Side-chain swaps in an antibody Fv against a Flavobacterium helix-turn-helix protein

The target is a Cro/C1-type helix-turn-helix DNA-binding protein from Flavobacterium.

Target sequence: MLVNKYVCNFIAKKWIINRLDSNGKVVTMRQYAKDCNLATSTITKILTPDGYNIPLTTINNICQKEKTPLSQFFTAFEKEYGISIIDEFLKKKK

Starting Fv, numbered sequentially along each chain: VH: EVQLVQSGAEVKKPGESLRISCKGSGYPFLYYYISWVRQMPGKGLEWMGRIDPYFGIINYSPSFQGHVTLSADKSISTAYLQWSSLKASDTAIYYCARGSLREGSALDSWGQGTLVTVSS VL: DIQMTQSPSSLSASVGDRVTITCRASQSDNLAPNWYQQKPGKAPKLLIYATNNLQSGVPSRFSGRLSGTDFTLTISSLQPEDFATYYCQQLYNGRSTFGQGTKVEIK

This is the structural model for those sequences.
């Protein structure tokens, strides 16, 4: 579940936590879920520190809302978390 | 106003432990990384590592991994840099700075620096 | 890890001169460096983030540009207050690296 944790954390930090609308008001989890065509419970799971087994279709819905191609999303994700994933993977193989 | 206030100067001997602090105010502390940057006398900037106080994720520079520990106490909006055993080569100014994923992790606000002197 | 090689290490210029500082990355992918100014005895200050975006309060004479693996910081008309050391910085794989610094001295 290591990659799922970091993907969820990345989505949360990039687009959800303390997200402000054009009026400077915080976008609620319910509103963000609605904007992404997702259940509010899905946003709650993304915000959990350990994340969850996030489906690729859920990632795609969020990326569509954020006008971000999947390739660009994963490139940015690796820029921020690539070493963290490698380190955790190596620990588990030992 | 965004402020990062660091603990005061330290004079230590080799082998001693030390923890220095960086208290953030005027912004939502949990939503920013805190990076630590070393500057040795007359030298350039060296990135030591960062901590995400929300998720607890820590990334170390290879040069500092195993030598220093980063931590945070989110209840008081404070990040820490810690040595278990100082070396004379640890003599430097240490800065904390905040960064955000949304701005390419640029370090947009800096503490005033903490001078650490390690001598026998 | 990515290495950032900054040049020149120092330069001297007159007020009004156009000054260019170059930072070369060891890898060509995902480059968007940040630029910092540091005056003696002071903490560094962010000038430019993500290649070419001016930080709030930074004069428009500062600009950033990317060409391949070369990032440049340009000061179009050097002012007396621009006497400082400049650093590039790049994030790669969750780790950040600073260039060695460029000291700008005014003749």
């Amino acid at each position: 579940m290591l990659v799922n944790k970091y993907v969820c954390n990345f989505i949360a930090k990039k687009w959800i936590i303390n997200r402000l609308d054009s009026n400077g008001k915080v976008v609620t989890m319910r509103q963000y879920a609605k904007d992404c065509n997702l259940a509010t419970s899905t946003i709650t799971k993304i915000l959990t520190p350990d994340g969850y087994n996030i489906p690729l279709t859920t990632i795609n819905n969020i990326c569509q809302k954020e006008k971000t191609p999947l390739s660009q999303f994963f490139t940015a994700f690796e820029k921020e978390y690539g070493i963290s994933i490698i380190d955790e993977f190596l620990k588990k193989k030992k | 106003e965004v402020q990062l206030v660091q603990s005061g100067a330290e004079v230590k001997k080799p082998g001693e432990s030390l923890r220095i602090s960086c208290k953030g105010s005027g912004y939502p502390f949990l939503y920013y990384y805190i990076s630590w940057v070393r500057q040795m006398p007359g030298k350039g900037l060296e990135w030591m590592g960062r901590i995400d106080p929300y998720f607890g994720i820590i990334n170390y520079s290879p040069s500092f991994q195993g030598h220093v520990t980063l931590s945070a106490d989110k209840s008081i909006s404070t990040a820490y840099l810690q040595w278990s055993s100082l070396k004379a080569s640890d003599t430097a100014i240490y800065y904390c700075a905040r960064g955000s994923l949304r701005e390419g992790s640029a370090l947009d606000s800096w503490g005033q620096g903490t001078l650490v002197t390690v001598s026998s | 890890d990515i290495q950032m090689t900054q040049s020149p290490s120092s330069l001297s210029a007159s007020v009004g001169d156009r000054v260019t500082i170059t930072c070369r990355a060891s890898q060509s992918d995902n480059l968007a460096p940040n630029w910092y100014q540091q005056k003696p005895g002071k903490a560094p200050k962010l000038l430019i983030y993500a290649t070419n975006n001016l930080q709030s309060g930074v004069p428009s004479r500062f600009s950033g540009r990317l060409s391949g693996t070369d990032f440049t910081l340009t000061i179009s008309s050097l002012q007396p207050e621009d006497f400082a050391t400049y650093y590039c910085q790049q994030l790669y794989n969750g780790r950040s690296t600073f260039g060695q610094g460029t000291k700008v001295e005014i003749k």

All structures and binding outcomes here are computed predictions, not measurements.

1. Heavy Arg50→Gln is expected to reduce affinity sharply relative to the starting design, our first parent. The arginine, in CDR-H2, forms a salt bridge with target Glu80 and hydrogen-bonds to its backbone. Glutamine is shorter and uncharged, and the variant cannot be placed reliably on the target. The charge pair probably anchors the interface, and the parent keeps it.

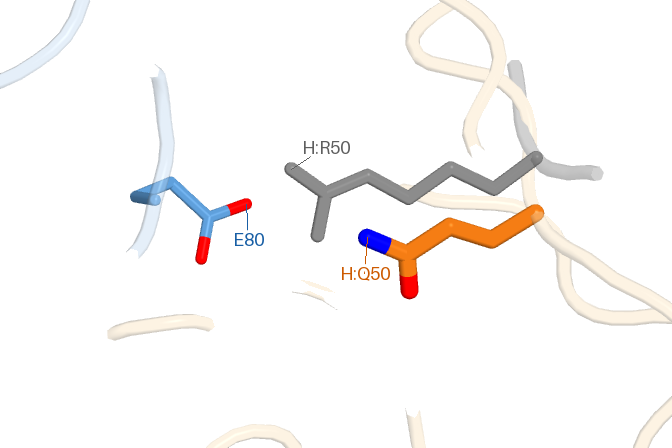
Heavy Arg50→Gln beside target Glu80, with the old side chain gray, the new one orange and the target blue. Each close-up shows one of several predicted models, with close polar atoms joined by dashes; the discussion ignores those that don't recur across predictions.

2. Light Arg95→Thr leaves predicted affinity about where it was. Neither side chain at this CDR-L3 position touches the target consistently. Elsewhere, light Asn30 comes to rest against target Thr75, to no evident benefit, and the swap is dropped.

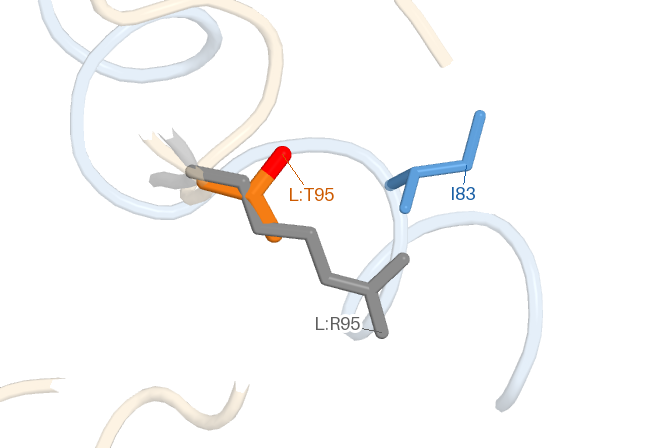
Light Arg95→Thr with target Ile83.

3. Heavy Arg50→Phe together with heavy Arg102→Asn brings a large expected loss of affinity. In the parent, heavy Arg50 holds target Glu80, while heavy Arg102 in CDR-H3 hydrogen-bonds to the backbone of target Lys13, Lys14 and Ile17. No trustworthy bound arrangement emerges for the variant, which is discarded. The swaps cannot be separated here, though variant 1 suggests that losing heavy Arg50 could be enough.

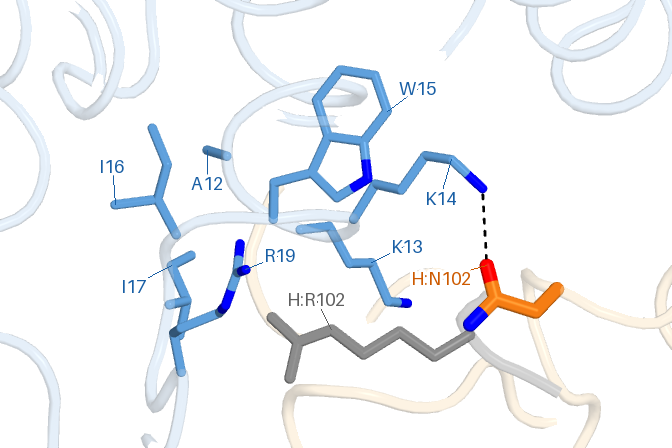
Heavy Arg102→Asn with target Ala12 through Ile17 and Arg19.

4. With heavy Phe55→Asp, predicted affinity falls steeply. The parent's CDR-H2 ring lies against target Asn9, Ala12 and Pro49, whereas the variant has no dependable bound structure to inspect. Most likely a small carboxylate both gives up that packing and is costly to strip of water beside alanine and proline. The parent stands.

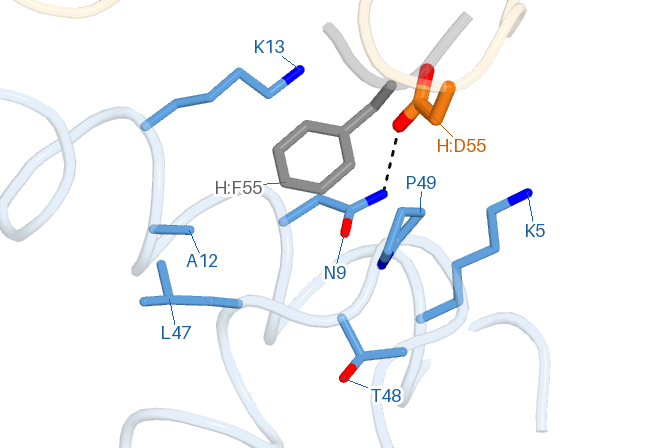
Heavy Phe55→Asp among target residues including Asn9, Ala12 and Pro49.

5. Pairing heavy Tyr32→His with heavy Leu101→Val is expected to make little difference to affinity. At heavy position 32, in CDR-H1, either ring only grazes target Lys13. In CDR-H3, valine keeps leucine's contacts with target Phe10, Lys13 and Glu80 and adds Lys14. Both swaps may be neutral, or they may offset each other. The pair is not carried forward.

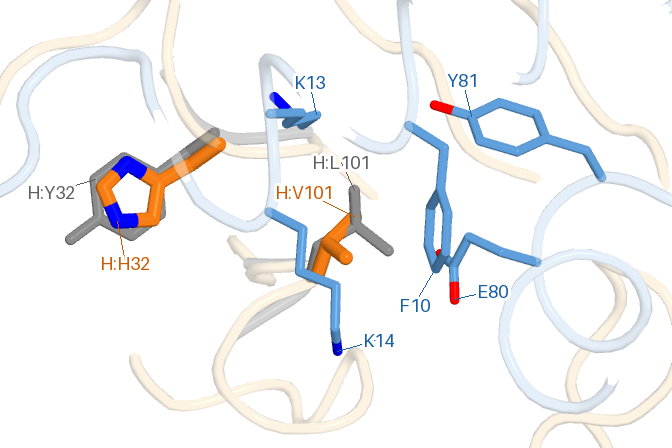
Heavy Leu101→Val and Tyr32→His with target Phe10, Lys13, Lys14, Glu80 and Tyr81.

6. Heavy Tyr31→Trp together with heavy Tyr33→Trp is expected to enhance affinity. Both sit in CDR-H1. Heavy Tyr31 rests on target Ile17 and Asn18 and makes a backbone hydrogen bond to target Lys13, while its replacement spreads across target Ala12, Lys13, Ile17 and Leu47. At heavy position 33, a hydrogen bond to target Tyr81 gives way to packing against that residue. The broader indoles plausibly cover these partly nonpolar surfaces better, but neither swap can be credited alone. This variant becomes the parent.

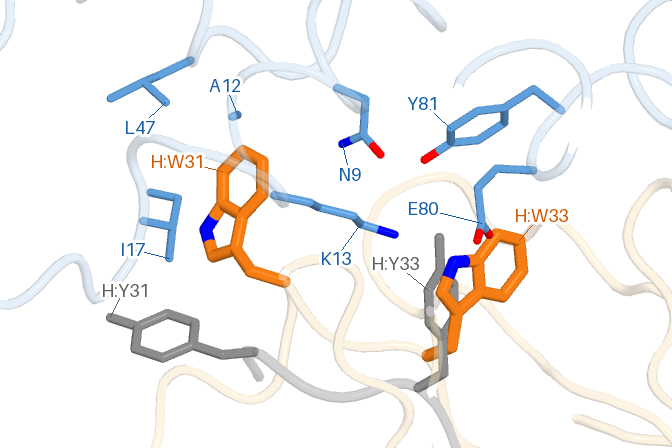
Heavy Tyr31→Trp and Tyr33→Trp with target residues including Ala12, Lys13, Ile17, Leu47 and Tyr81.

7. Heavy Trp33→Val lowers predicted affinity. The tryptophan leans on target Tyr81, but valine loses that contact and merely brushes target Lys13. Being hydrophobic seems insufficient here without the reach of a large side chain, and tryptophan stays.

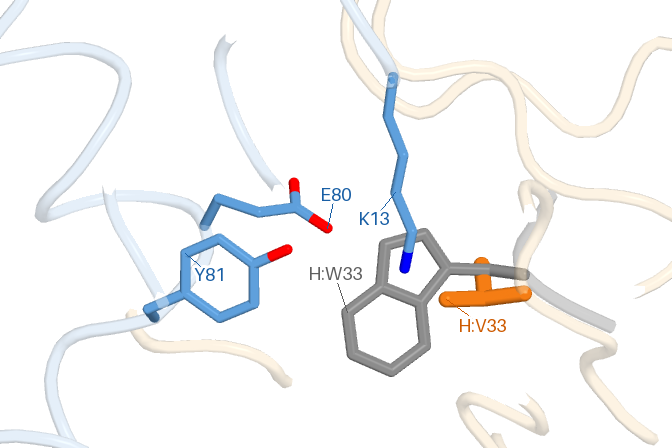
Heavy Trp33→Val with target Lys13, Glu80 and Tyr81.

8. For heavy Tyr54→Arg, modelled affinity holds roughly level. This CDR-H2 tyrosine hydrogen-bonds to the backbone of target Leu47 and lies along target Thr48 and Pro49. Arginine gives up the packing but bonds to the backbones of both Leu47 and Thr48, and elsewhere light Leu91 loses touch with target Glu80. The gains and losses may cancel, and the parent is retained.

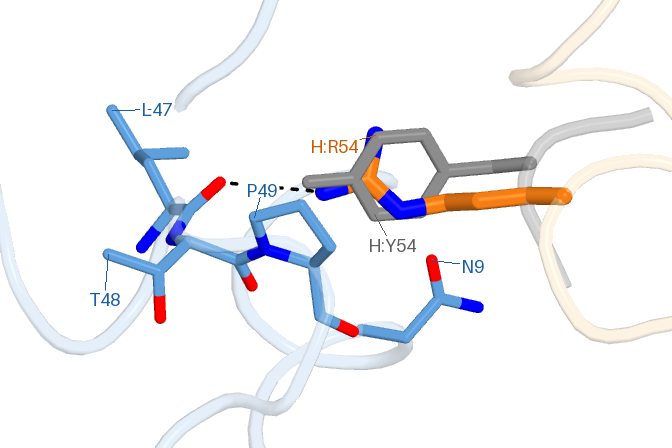
Heavy Tyr54→Arg with target Asn9, Leu47, Thr48 and Pro49.

9. Heavy Arg102→Ala is expected to leave affinity essentially unchanged. In this parent the arginine lies against target Lys14 and hydrogen-bonds to the backbone of target Lys13, Lys14, Ile17 and Asn18, whereas alanine scarcely reaches Lys13 and Lys14. The contacts do not explain such tolerance. Perhaps those bonds only just repay the cost of desolvating and ordering a long, charged side chain. Arginine stays, but the result points further toward heavy Arg50 as the important loss in variant 3.

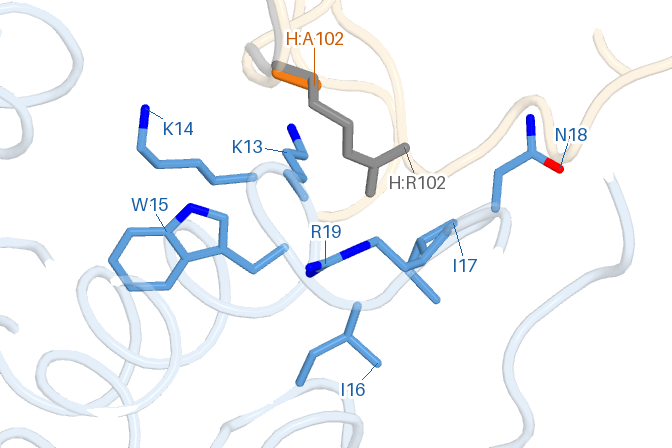
Heavy Arg102→Ala beside target Lys13 through Arg19.

10. Heavy Leu101→Phe is expected to reduce affinity. The ring keeps leucine's contacts with target Phe10, Lys13 and Glu80 and even adds Tyr81, so no lost contact accounts for the drop. A bulky, rigid group may crowd this spot between target helices. The swap is rejected.

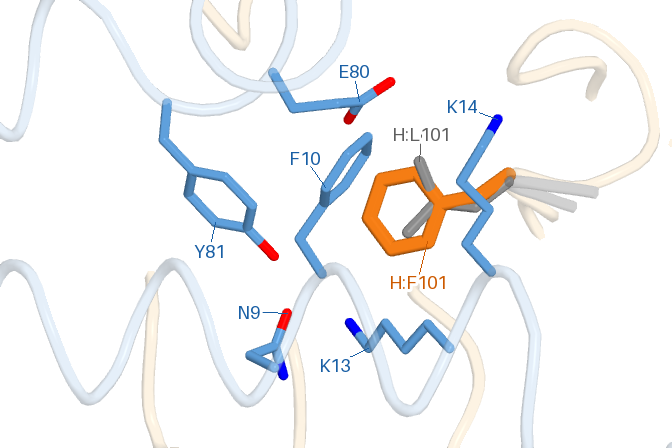
Heavy Leu101→Phe with target residues including Phe10, Lys13, Glu80 and Tyr81.

11. Heavy Leu101→Val, now on its own, enhances predicted affinity. Valine touches target Phe10, Lys13 and Glu80, as leucine does, and picks up Lys14. Taken with the phenylalanine result, this suggests that a compact side chain lets the loop seat better. The same swap showed no gain in variant 5, but there it came with heavy Tyr32→His and without the CDR-H1 tryptophans, and either difference could matter. Valine enters the parent.

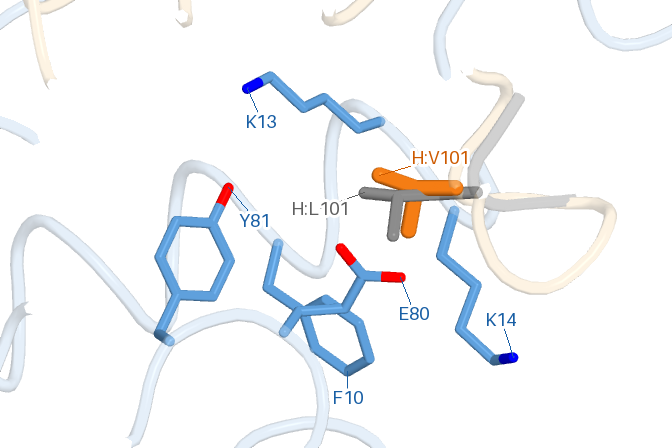
Heavy Leu101→Val with target Phe10, Lys13, Lys14, Glu80 and Tyr81.

12. Light Leu31→Tyr has no appreciable effect on expected affinity. This CDR-L1 position makes no lasting contact with the target before or after the swap, so the ring apparently has nothing to engage. Leucine remains.

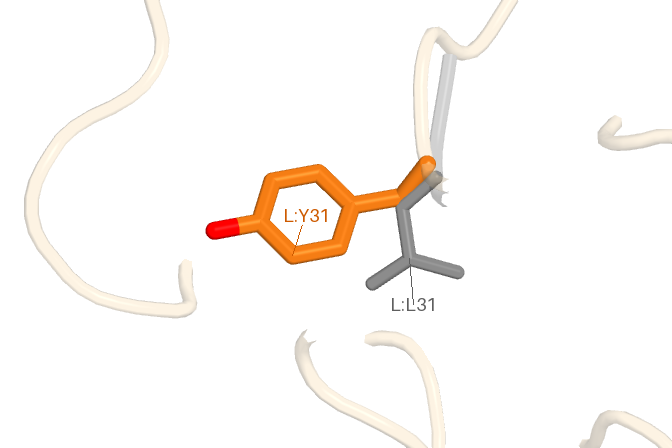
Light Leu31→Tyr, with no target residue near enough to draw.

13. After light Ser96→Ile, computed affinity is much the same as the parent's. Neither residue at this CDR-L3 position settles against the target, and added hydrophobic surface presumably earns nothing without a partner. The swap is set aside.

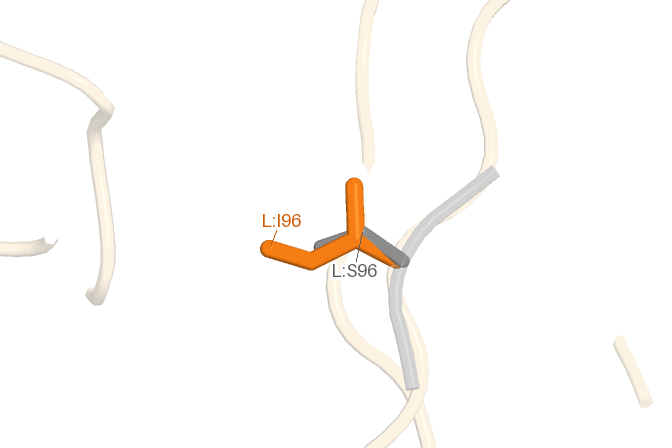
Light Ser96→Ile, with no target residue close enough to show.

14. Heavy Phe55→Ile is expected to enhance affinity. In the current parent the ring contacts target Lys5, Tyr6, Asn9 and Pro49, and isoleucine meets the very same residues, so the contacts alone do not explain the gain. Set beside the aspartate of variant 4, it suggests that the site needs a nonpolar group and fits a branched aliphatic one better than a flat ring. This variant takes over as parent.

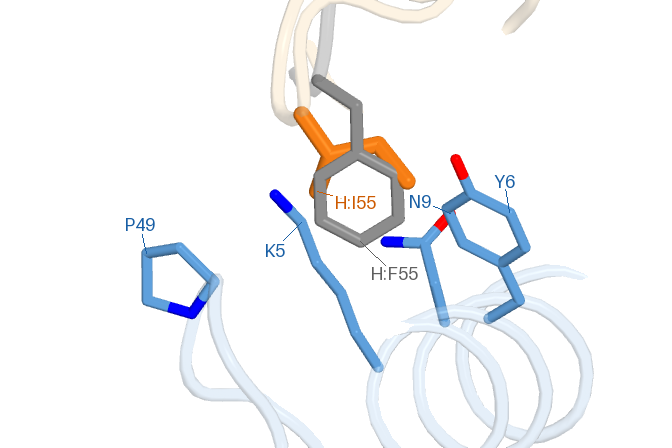
Heavy Phe55→Ile with target Lys5, Tyr6, Asn9 and Pro49.

15. Combining heavy Tyr54→Phe with light Tyr92→Trp barely moves predicted affinity. Phenylalanine still lies along target Thr48 and Pro49 but, lacking the hydroxyl, loses the hydrogen bond to the backbone of target Leu47. In CDR-L3, either aromatic only skims target Lys79. The lost bond looks dispensable, unless the light-chain swap compensates for it. Neither swap is kept.

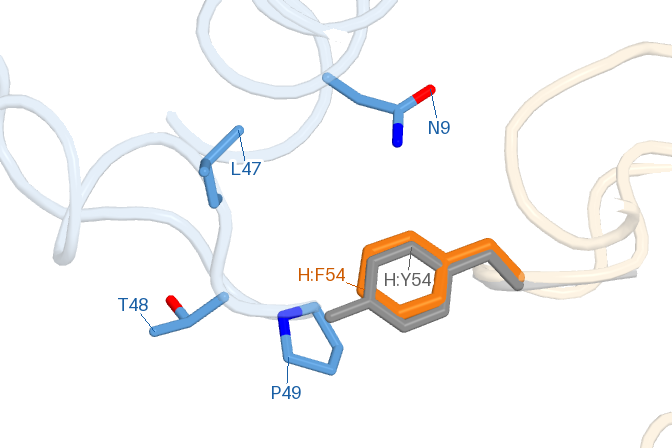
Heavy Tyr54→Phe with target Asn9, Leu47, Thr48 and Pro49.

The best design overall is variant 14, which carries heavy Tyr31→Trp, Tyr33→Trp, Phe55→Ile and Leu101→Val with the original light chain. Its predicted binding is far better than that of the starting design, although confidence in the modelled interface is only moderate.

Final sequence: VH: EVQLVQSGAEVKKPGESLRISCKGSGYPFLWYWISWVRQMPGKGLEWMGRIDPYIGIINYSPSFQGHVTLSADKSISTAYLQWSSLKASDTAIYYCARGSVREGSALDSWGQGTLVTVSS VL: DIQMTQSPSSLSASVGDRVTITCRASQSDNLAPNWYQQKPGKAPKLLIYATNNLQSGVPSRFSGRLSGTDFTLTISSLQPEDFATYYCQQLYNGRSTFGQGTKVEIK

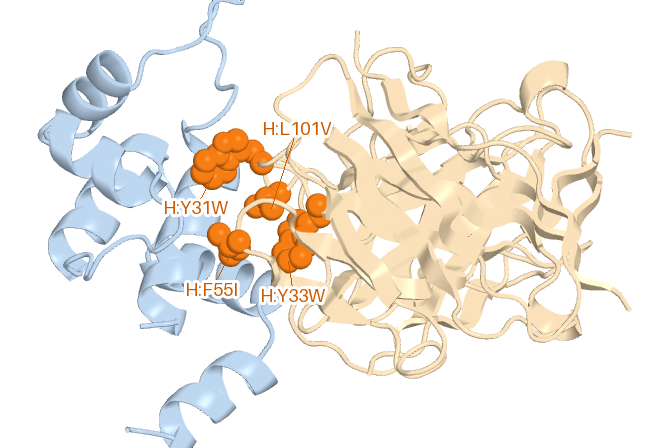
The whole final complex, with the target pale blue, the binder pale orange and side chains that differ from the start as orange spheres.

Against this target, the predictions favor a charged anchor surrounded by well-sized nonpolar side chains. The apparent anchor is heavy Arg50, paired with target Glu80. Other polar contacts appear in both the starting and final models but are never tested by a swap: heavy Asp52 with target Lys13, heavy Ser105 with target Glu80, and the backbone of light Asn93 and Gly94 with that of target Lys79.

The preferred size depends on the site. Heavy position 101 does best with compact valine against target Phe10, Lys13 and Lys14, and heavy position 55 with isoleucine against target Lys5, Tyr6, Asn9 and Pro49. Tryptophans are favored as a pair at heavy positions 31 and 33, the first covering target Ala12, Ile17 and Leu47. The second outperforms valine, although its packing on target Tyr81 is not among the final model's contacts. Heavy positions 54 and 102 are more forgiving than their hydrogen bonds would suggest.

The predictions argue against removing heavy Arg50, putting a carboxylate at heavy position 55, shrinking heavy Trp33 to valine or enlarging heavy position 101 to phenylalanine. They show no gain from the light-chain swaps tried, all at positions that hardly meet the target.